# Recognizing a DUF448 protein from Campylobacter with an antibody Fv

A surface that mixes oily and charged groups poses a problem for any binder. The hydrophobic parts must be covered closely, yet polar groups that lose their water need new partners. The site considered here, on a DUF448 domain-containing protein from Campylobacter, is such a surface: leucines, isoleucines and cysteines lie among mostly basic side chains, spread over strands, loops and helices.

Target sequence: MNKNNPIRTCVLCRLKFSQSALYRYRYNGKNLEYGKGKGRSFYLCGDCLKKDEKIVKKILDRHTKGANLDVSSLKEIFLDVKC

Starting antibody Fv: VH: EVQLLESGGGLVQPGGSLRLSCAVSGITISNYYMNWVRQAPGKGLEWIGIITNAGYASYATWAKGRFTISRDNSKNTVYLQMNSLRAEDTAVYYCARSLGPNGGKFAFGLWGQGTLVTVSS VL: DIQMTQSPSSVSASVGDRVTITCQSSPSDSAYTVSWYQQKPGKAPKLLIYEASNLQSGVPSRFSGSGSGTDFTLTISSLQPEDFATYYCGGYNFDTGQYTFGGGTKVEIK

This is the structural model for those sequences.
């Protein structure tokens, strides 16, 4: 495995990807942020970011320990970065 | 027309190994996820695993460690390496393409005709 | 482990009948995406329905899918001669990354 582009798992679909092929998010206990920075990262593939919001929310709540994050915020960041 | 064609099946002794190929024509698979599914004679379907367009595979729990999925996008081909074969691995082996990039990655929209693997002494 | 419990295992029906096939997924506290497949003897499966209710391109509108959570249904509203086949559900568990097919339902002519 390449240490500069490690293999990560999409938290929604459980499939493996290189880190560069994933969208990297962080939750610092208050805010959802995109990209490198402080806090534990979680990774989503583009196909899963297009999925039904109910499924995305159910699984995401587990990874944020019930922080009740707004799935629309994830999708807005995704749309802004996609270009 | 689009075809998925499995090959490499046949008779193999228990403990043996076999490599299956799935050659795809009529479409390019480089942007698609590919799957292997098997069906024992007279039985139902059993998922083996999926490989992403970038070549990272995920497996059914029972297949992990014995079966390896790989792909060569330049040859438009997917492979299934099977090791330590057992009698219960006797089946028709299918490759299948997941639906396109806008969803349905766990819905198998295109299937090959299958290749028979028989594991027998 | 993950199971897709499909019922009935077979159904005997006449042309024009309404046929309903069900799948129940377990464990019940997981999230699933479910597809439905048709298979005729000696042939590969054919996708009918994906993501529970979406009709695959080229599949007749007499096929429909419904359900959510752990209970999923395939309905054939008016059975045609070409519909005598075996039907499988397939489900992916988003919590475990495992995909499982149901045991199949053979639809036979009465």
């Amino acid at each position: 495995m390449n240490k500069n582009n490690p293999i990560r798992t999409c938290v929604l679909c459980r499939l493996k990807f290189s880190q560069s092929a994933l969208y990297r998010y962080r939750y610092n206990g208050k805010n959802l942020e995109y990209g490198k920075g402080k806090g534990r990262s979680f990774y989503l593939c583009g196909d899963c970011l297009k999925k039904d919001e109910k499924i995305v929310k159910k699984i995401l709540d587990r990874h944020t320990k019930g922080a009740n994050l707004d799935v629309s915020s994830l999708k807005e960041i995704f749309l802004d970065v996609k270009c | 027309e689009v075809q998925l064609l499995e090959s490499g099946g046949g008779l193999v002794q228990p403990g043996g190994s076999l490599r299956l190929s799935c050659a795809v024509s009529g479409i390019t698979i480089s942007n698609y996820y590919m799957n292997w599914v098997r069906q024992a004679p007279g039985k139902g379907l059993e998922w083996i695993g999926i490989i992403t367009n970038a070549g990272y595979a995920s497996y059914a729990t029972w297949a992990k460690g014995r079966f390896t999925i790989s792909r060569d996008n330049s040859k438009n081909t997917v492979y299934l390496q099977m090791n330590s074969l057992r009698a219960e691995d006797t089946a028709v082996y299918y490759c299948a393409r997941s639906l396109g990039p806008n969803g349905g990655k766990f819905a198998f929209g295109l299937w090959g005709q299958g290749t028979l693997v028989t594991v027998s002494s | 482990d993950i199971q897709m419990t499909q019922s009935p295992s077979s159904v005997s029906a006449s042309v024009g009948d309404r046929v309903t096939i069900t799948c129940q997924s377990s464990p019940s506290d997981s999230a699933y995406t479910v597809s439905w497949y048709q298979q005729k003897p000696g042939k590969a499966p054919k996708l009918l329905i994906y993501e529970a209710s979406n009709l695959q391109s080229g599949v007749p509108s007499r096929f429909s899918g419904s359900g959510s959570g752990t209970d999923f249904t395939l309905t054939i509203s008016s059975l045609q001669p070409e519909d005598f086949a075996t039907y499988y559900c397939g489900g992916y568990n988003f919590d475990t990354g495992q995909y499982t097919f149901g045991g199949g339902t053979k639809v036979e002519i009465k």

Every structure and outcome below is a computer prediction, and none has been measured. Binder residues carry the prefix H: for the heavy chain or L: for the light chain, while target residues have no prefix. Numbering runs sequentially along each chain and follows no antibody scheme. Each step alters the parent, meaning the best design so far, and is compared with it.

## 1. L:E51→D and L:D95→A

In the starting design, L:E51 in CDR-L2 forms a salt bridge with K51 of the target, and L:D95 in CDR-L3 forms one with R62. This step shortens the first acid and removes the second.

With L:E51→D and L:D95→A, the binder is expected to bind less tightly. The variant has no reliable pose. Alanine cannot pair with arginine, and aspartate may fall short of the lysine, but either change could be responsible. The parent stays.

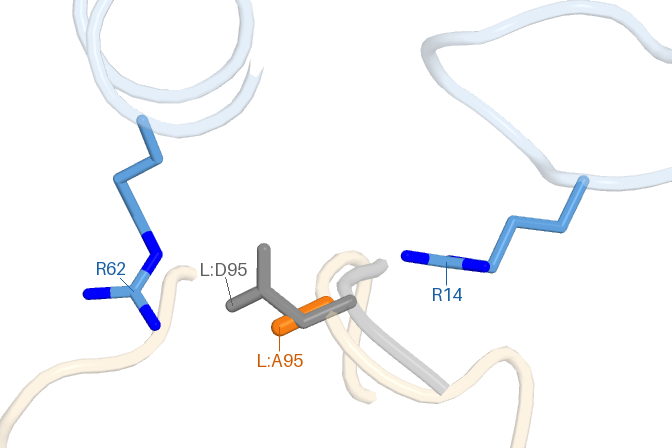
L:D95→A is shown with R14 and R62, with the old side chain gray, the new one orange and the target's residues blue. Here and below, any dashes link polar atoms that lie close in one sampled model; the text counts only contacts that most of the models share.

## 2. H:P101→Y

H:P101, in CDR-H3, only grazes D47. Tyrosine replaces its compact ring with a large aromatic side chain.

The H:P101→Y mutant looks like a long step backward in the prediction, and is set aside. Its position on the target is too uncertain to yield contacts. Proline restricts the backbone, so it may shape a loop whose other residues, H:K105 and H:F106, rest on the target.

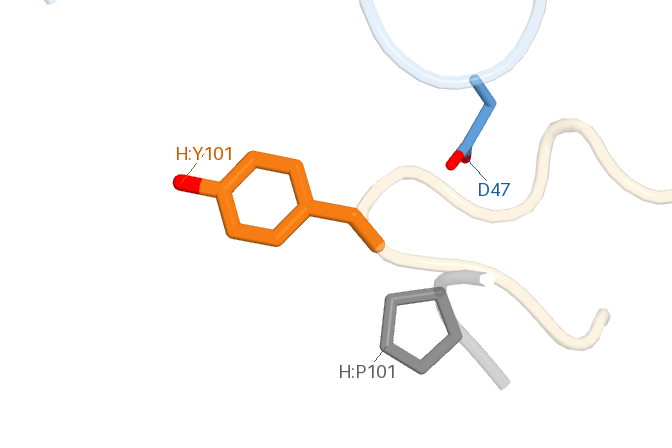
H:P101→Y is shown near D47.

## 3. H:Y33→R

H:Y33, in CDR-H1, lies against L15 and hydrogen-bonds to D47. Here it becomes arginine, which is flexible and positively charged.

Relative to the parent, H:Y33→R makes the predicted interaction much weaker, and no dependable pose emerges. Arginine could in principle pair with D47, but it is probably a poor substitute for an aromatic face against leucine. Tyrosine is kept.

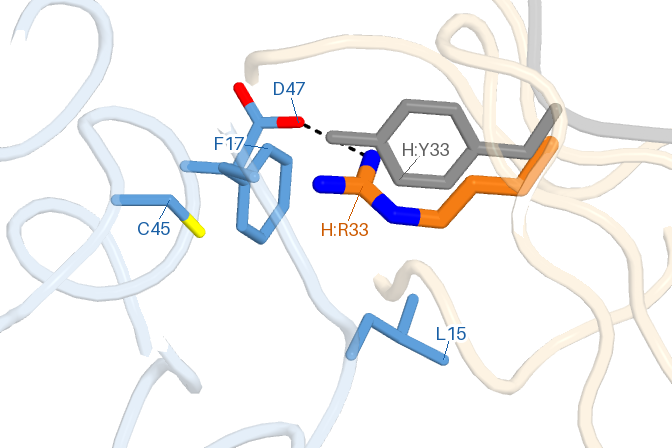
H:Y33→R is shown with L15, F17, C45 and D47.

## 4. H:T52→Y and L:F94→I

H:T52, in CDR-H2, touches L15, while L:F94, in CDR-L3, nestles among L12, C13, I55 and I59. The first grows into an aromatic residue and the second becomes a smaller, branched one.

The double variant is predicted to engage the target far less strongly than the parent does. It cannot be placed with confidence. Tyrosine may crowd L15, or isoleucine may leave the hydrophobic patch underfilled; the step does not separate these possibilities. Neither change is retained.

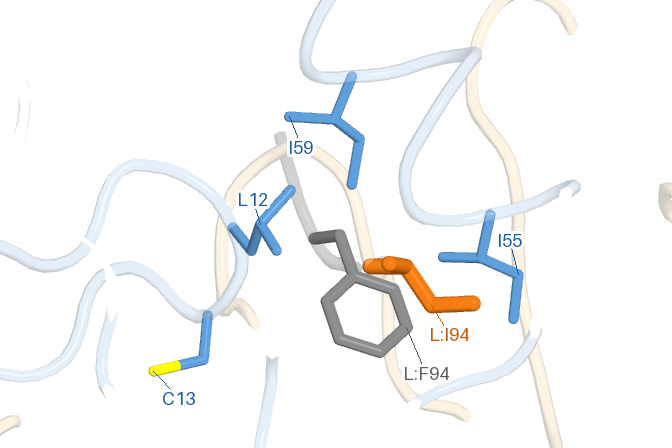
L:F94→I is shown with L12, C13, I55 and I59, with the variant laid onto the earlier design's pose.

## 5. H:P101→Q

The proline that brushes D47 now becomes glutamine, which is polar and slimmer than tyrosine.

With H:P101→Q, the binder is expected to bind far less tightly, and again no credible pose results. That such different replacements fare alike suggests that proline's backbone constraint or compactness is what matters. The proline remains.

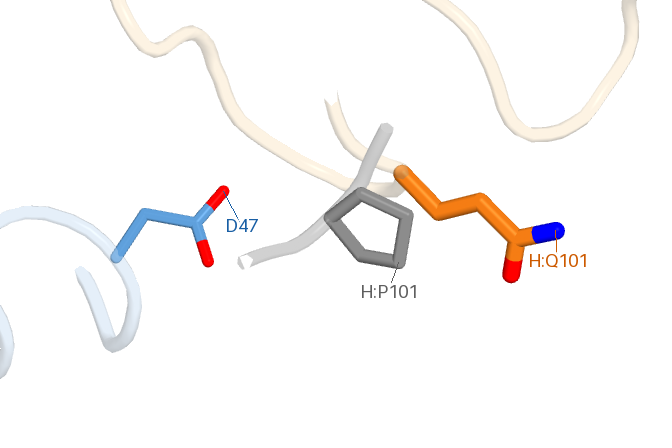
H:P101→Q is shown near D47.

## 6. L:Y92→W

L:Y92, in CDR-L3, rests on C13 and hydrogen-bonds to its backbone. Tryptophan offers a broader ring system with an NH donor in place of the hydroxyl.

In the prediction, the L:Y92→W mutant looks like a large improvement, and it becomes the parent. Tryptophan preserves the hydrogen bond and the packing on C13, and also reaches L15. On the heavy chain, the H:G103 backbone gains a hydrogen bond to D47, while H:K105 gains a salt bridge to D47 and contact with L15. The larger ring probably covers the hydrophobic surface more fully and helps CDR-H3 settle against the target.

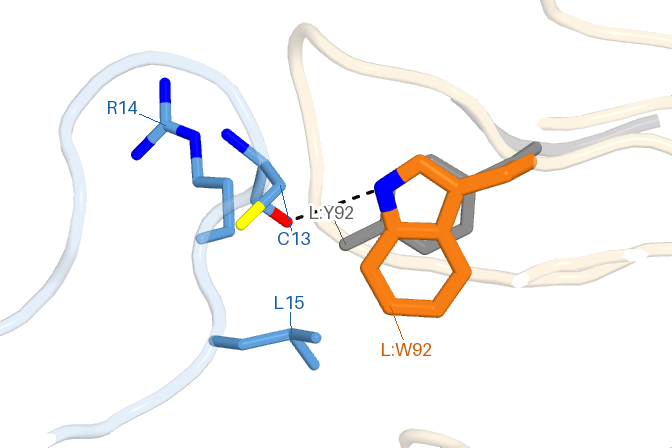
L:Y92→W is shown with C13, R14 and L15.

## 7. L:G97→S

L:G97, in CDR-L3, makes only glancing contact with C13 and R14. Serine adds a small polar side chain.

Relative to the parent, L:G97→S makes the modelled interaction much weaker, leaving no trustworthy pose. The loop may need a backbone conformation that favors glycine, or there may be no room for a side chain. Glycine is kept.

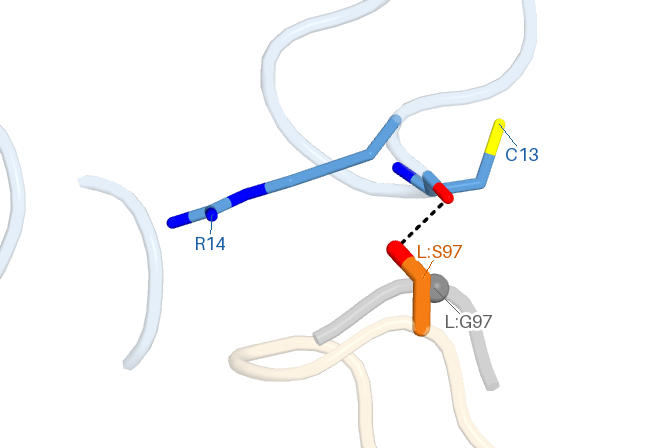
L:G97→S is shown with C13 and R14.

## 8. L:T96→Y

The neighboring L:T96 just brushes R14. This step puts a bulky tyrosine in its place.

The L:T96→Y variant is predicted to engage the target far less strongly than the parent does, and is dropped. Tyrosine still only skims R14, while H:G103 loses its hydrogen bond to D47 and H:K105 loses contact with L15. The ring seems to disturb the fit elsewhere, though the local contacts do not show how.

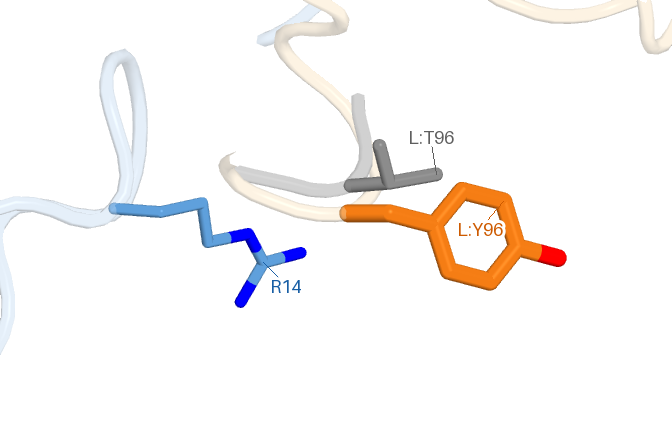
L:T96→Y is shown near R14.

## 9. H:A54→E and L:A31→I

H:A54, in CDR-H2, has no lasting contact with the target, and L:A31, in CDR-L1, lightly touches I55 and K58 in the parent. The first becomes an acid and the second a larger hydrophobic residue.

With H:A54→E and L:A31→I, the binder is expected to bind more tightly, and both changes pass into the new parent. H:E54 hydrogen-bonds to the side chain and backbone of S18. L:I31 packs against K58 and I59, although L:W92 gives up its packing on C13. A carboxylate suits the donors of serine, and isoleucine suits a helix face that includes lysine's hydrocarbon stem. Either or both may account for the gain.

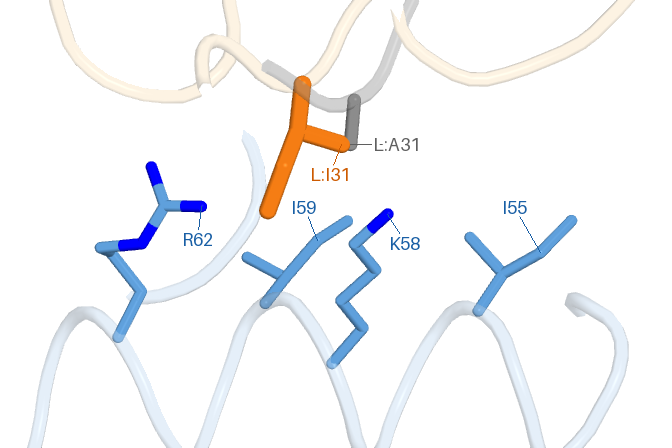
L:A31→I is shown with I55, K58, I59 and R62.

## 10. H:N53→S and H:N102→G

Neither H:N53, in CDR-H2, nor H:N102, in CDR-H3, touches the target consistently. Both are replaced by smaller residues.

The double mutant looks like a wash in the prediction. Serine and glycine also stay clear of the target, so there is apparently little to gain or lose. The parent is unchanged.

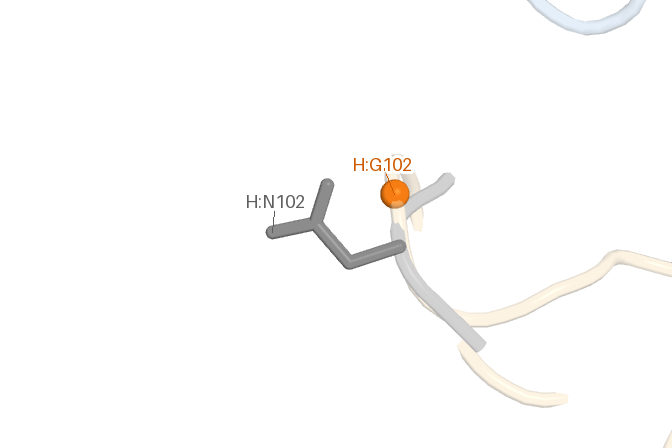
H:N102→G is shown, with no target residue close enough to be drawn.

## 11. H:Y56→F and L:T96→N

H:Y56, in CDR-H2, lies across I7, K16, F17 and S18, and L:T96 grazes R14. The tyrosine loses its hydroxyl and the threonine becomes asparagine.

Relative to the parent, this pair makes the predicted interaction neither appreciably stronger nor weaker. H:F56 still covers I7, K16 and F17 but no longer S18, and L:N96 remains at the fringe of R14. Unless the changes offset each other, the ring matters more than the hydroxyl at H:56. Neither is carried forward.

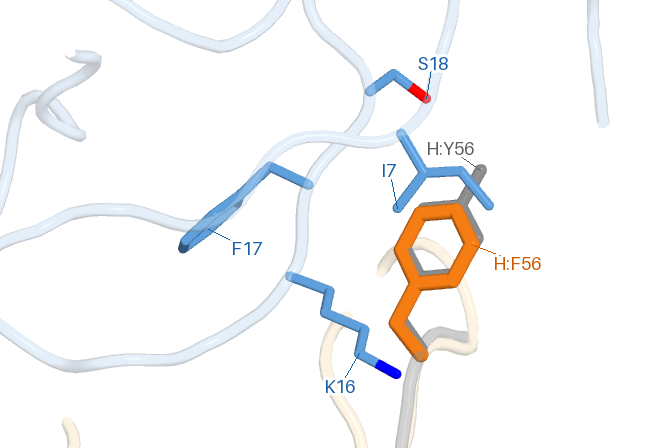
H:Y56→F is shown with I7, K16, F17 and S18.

## 12. H:N53→S

H:N53, which has no steady partner on the target, now becomes serine on its own.

The H:N53→S variant is predicted to engage the target about as strongly as the parent does. Serine finds no partner either, and the adjacent H:T52 picks up contact with L15 without evident benefit. The position appears to lie outside the interface, and the parent stands.

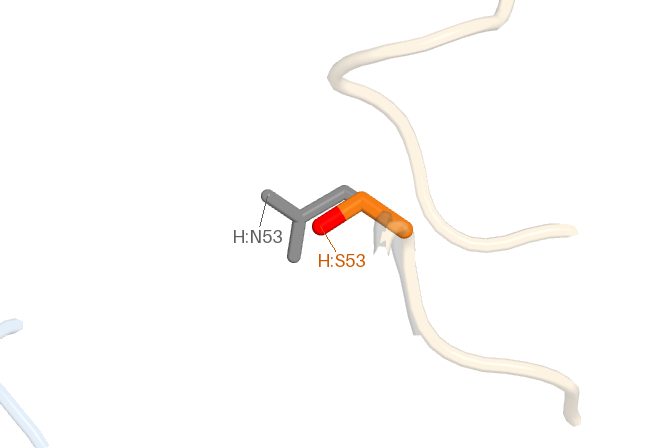
H:N53→S is shown, with no target residue close enough to be drawn.

## 13. H:E54→D and L:F94→L

H:E54 hydrogen-bonds to the side chain and backbone of S18. L:F94 now packs against L12, C13, K51 and I59, and its backbone hydrogen-bonds to H63 of the target. Both residues become smaller while keeping their general character.

With H:E54→D and L:F94→L, the binder is expected to bind less tightly. H:D54 holds only the backbone of S18, and L:L94 merely brushes L12, C13, R14 and I55. L:I31 loses its packing on K58 and I59, while L:Y32 gains a hydrogen bond to D47 and contact with K51. Shorter reach and poorer filling are both plausible causes, and neither is isolated. The parent is retained.

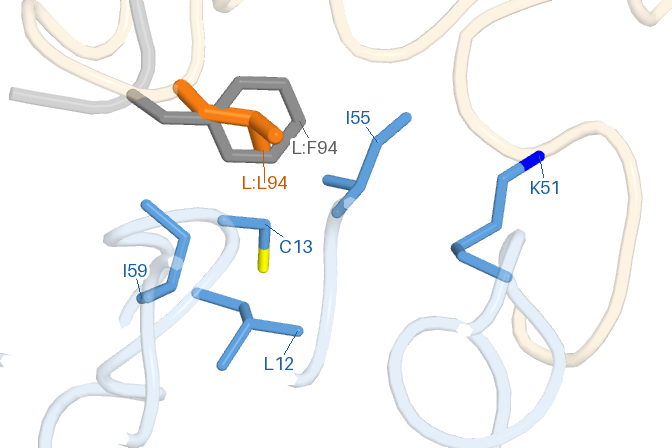
L:F94→L is shown with L12, C13, K51, I55 and I59.

## 14. H:N102→G

H:N102, which makes no persistent target contact, becomes glycine without an accompanying change.

The prediction for H:N102→G looks much like that for the parent, which stays. Glycine makes no steady contact either. This side chain seems dispensable, in contrast to the proline beside it.

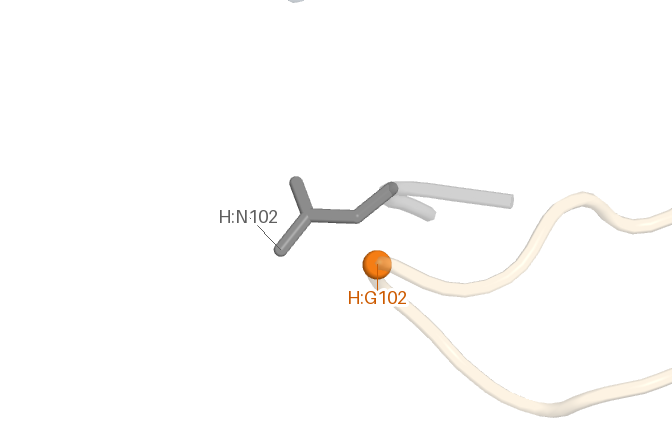
H:N102→G is shown, with no target residue close enough to be drawn.

## 15. L:T96→S

L:T96, at the edge of R14, loses a methyl group and keeps its hydroxyl.

Relative to the parent, L:T96→S leaves the modelled interaction about the same, and is not adopted. Serine grazes R14 just as threonine does. Taken with the asparagine and tyrosine variants, this suggests a position that accepts small polar residues but not a large ring.

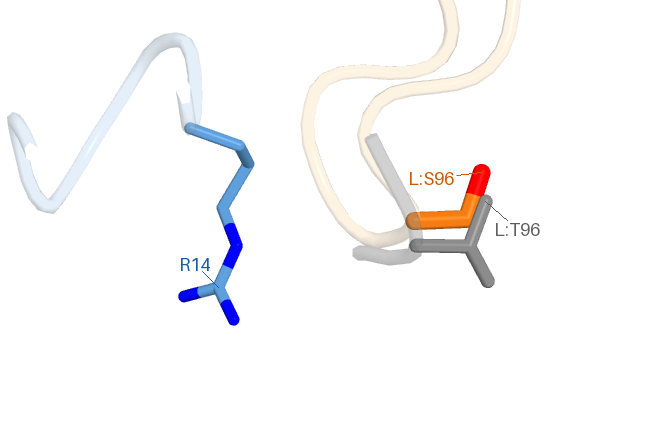
L:T96→S is shown near R14.

## The resulting design

The best design is the one from step 9, carrying L:Y92→W, H:A54→E and L:A31→I. It is predicted to bind far better than the starting Fv, although its modelled interface is only moderately certain.

Final Fv: VH: EVQLLESGGGLVQPGGSLRLSCAVSGITISNYYMNWVRQAPGKGLEWIGIITNEGYASYATWAKGRFTISRDNSKNTVYLQMNSLRAEDTAVYYCARSLGPNGGKFAFGLWGQGTLVTVSS VL: DIQMTQSPSSVSASVGDRVTITCQSSPSDSIYTVSWYQQKPGKAPKLLIYEASNLQSGVPSRFSGSGSGTDFTLTISSLQPEDFATYYCGGWNFDTGQYTFGGGTKVEIK

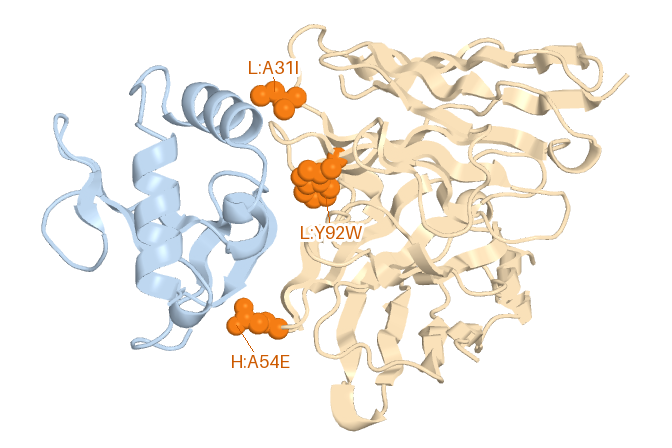
The whole final complex is shown with the target pale blue, the binder pale orange and the side chains that differ from the start as orange spheres.

## What this target wants

The predictions favor aromatic cover over L12, C13 and L15, supplied by H:Y33, H:F106, L:W92 and L:F94, with H:K105 packed alongside. The clearest single gain comes from tryptophan at L:92, which reaches L15 while hydrogen-bonding to the C13 backbone. An aromatic ring at H:56, apparently either tyrosine or phenylalanine, covers I7, K16 and F17.

Around this core, the favored design has glutamate at H:54 for S18, isoleucine at L:31 for K58 and I59, and acids at L:51 and L:95 for K51 and R62. The evidence for these, and for phenylalanine over smaller residues at L:94, comes from paired changes.

The predictions argue against arginine at H:33, a bulky ring at L:96, and replacing H:P101 or L:G97, which probably shape their loops despite scarcely touching the target. Trimming H:N53 or H:N102, or exchanging small polar residues at L:96, makes little predicted difference.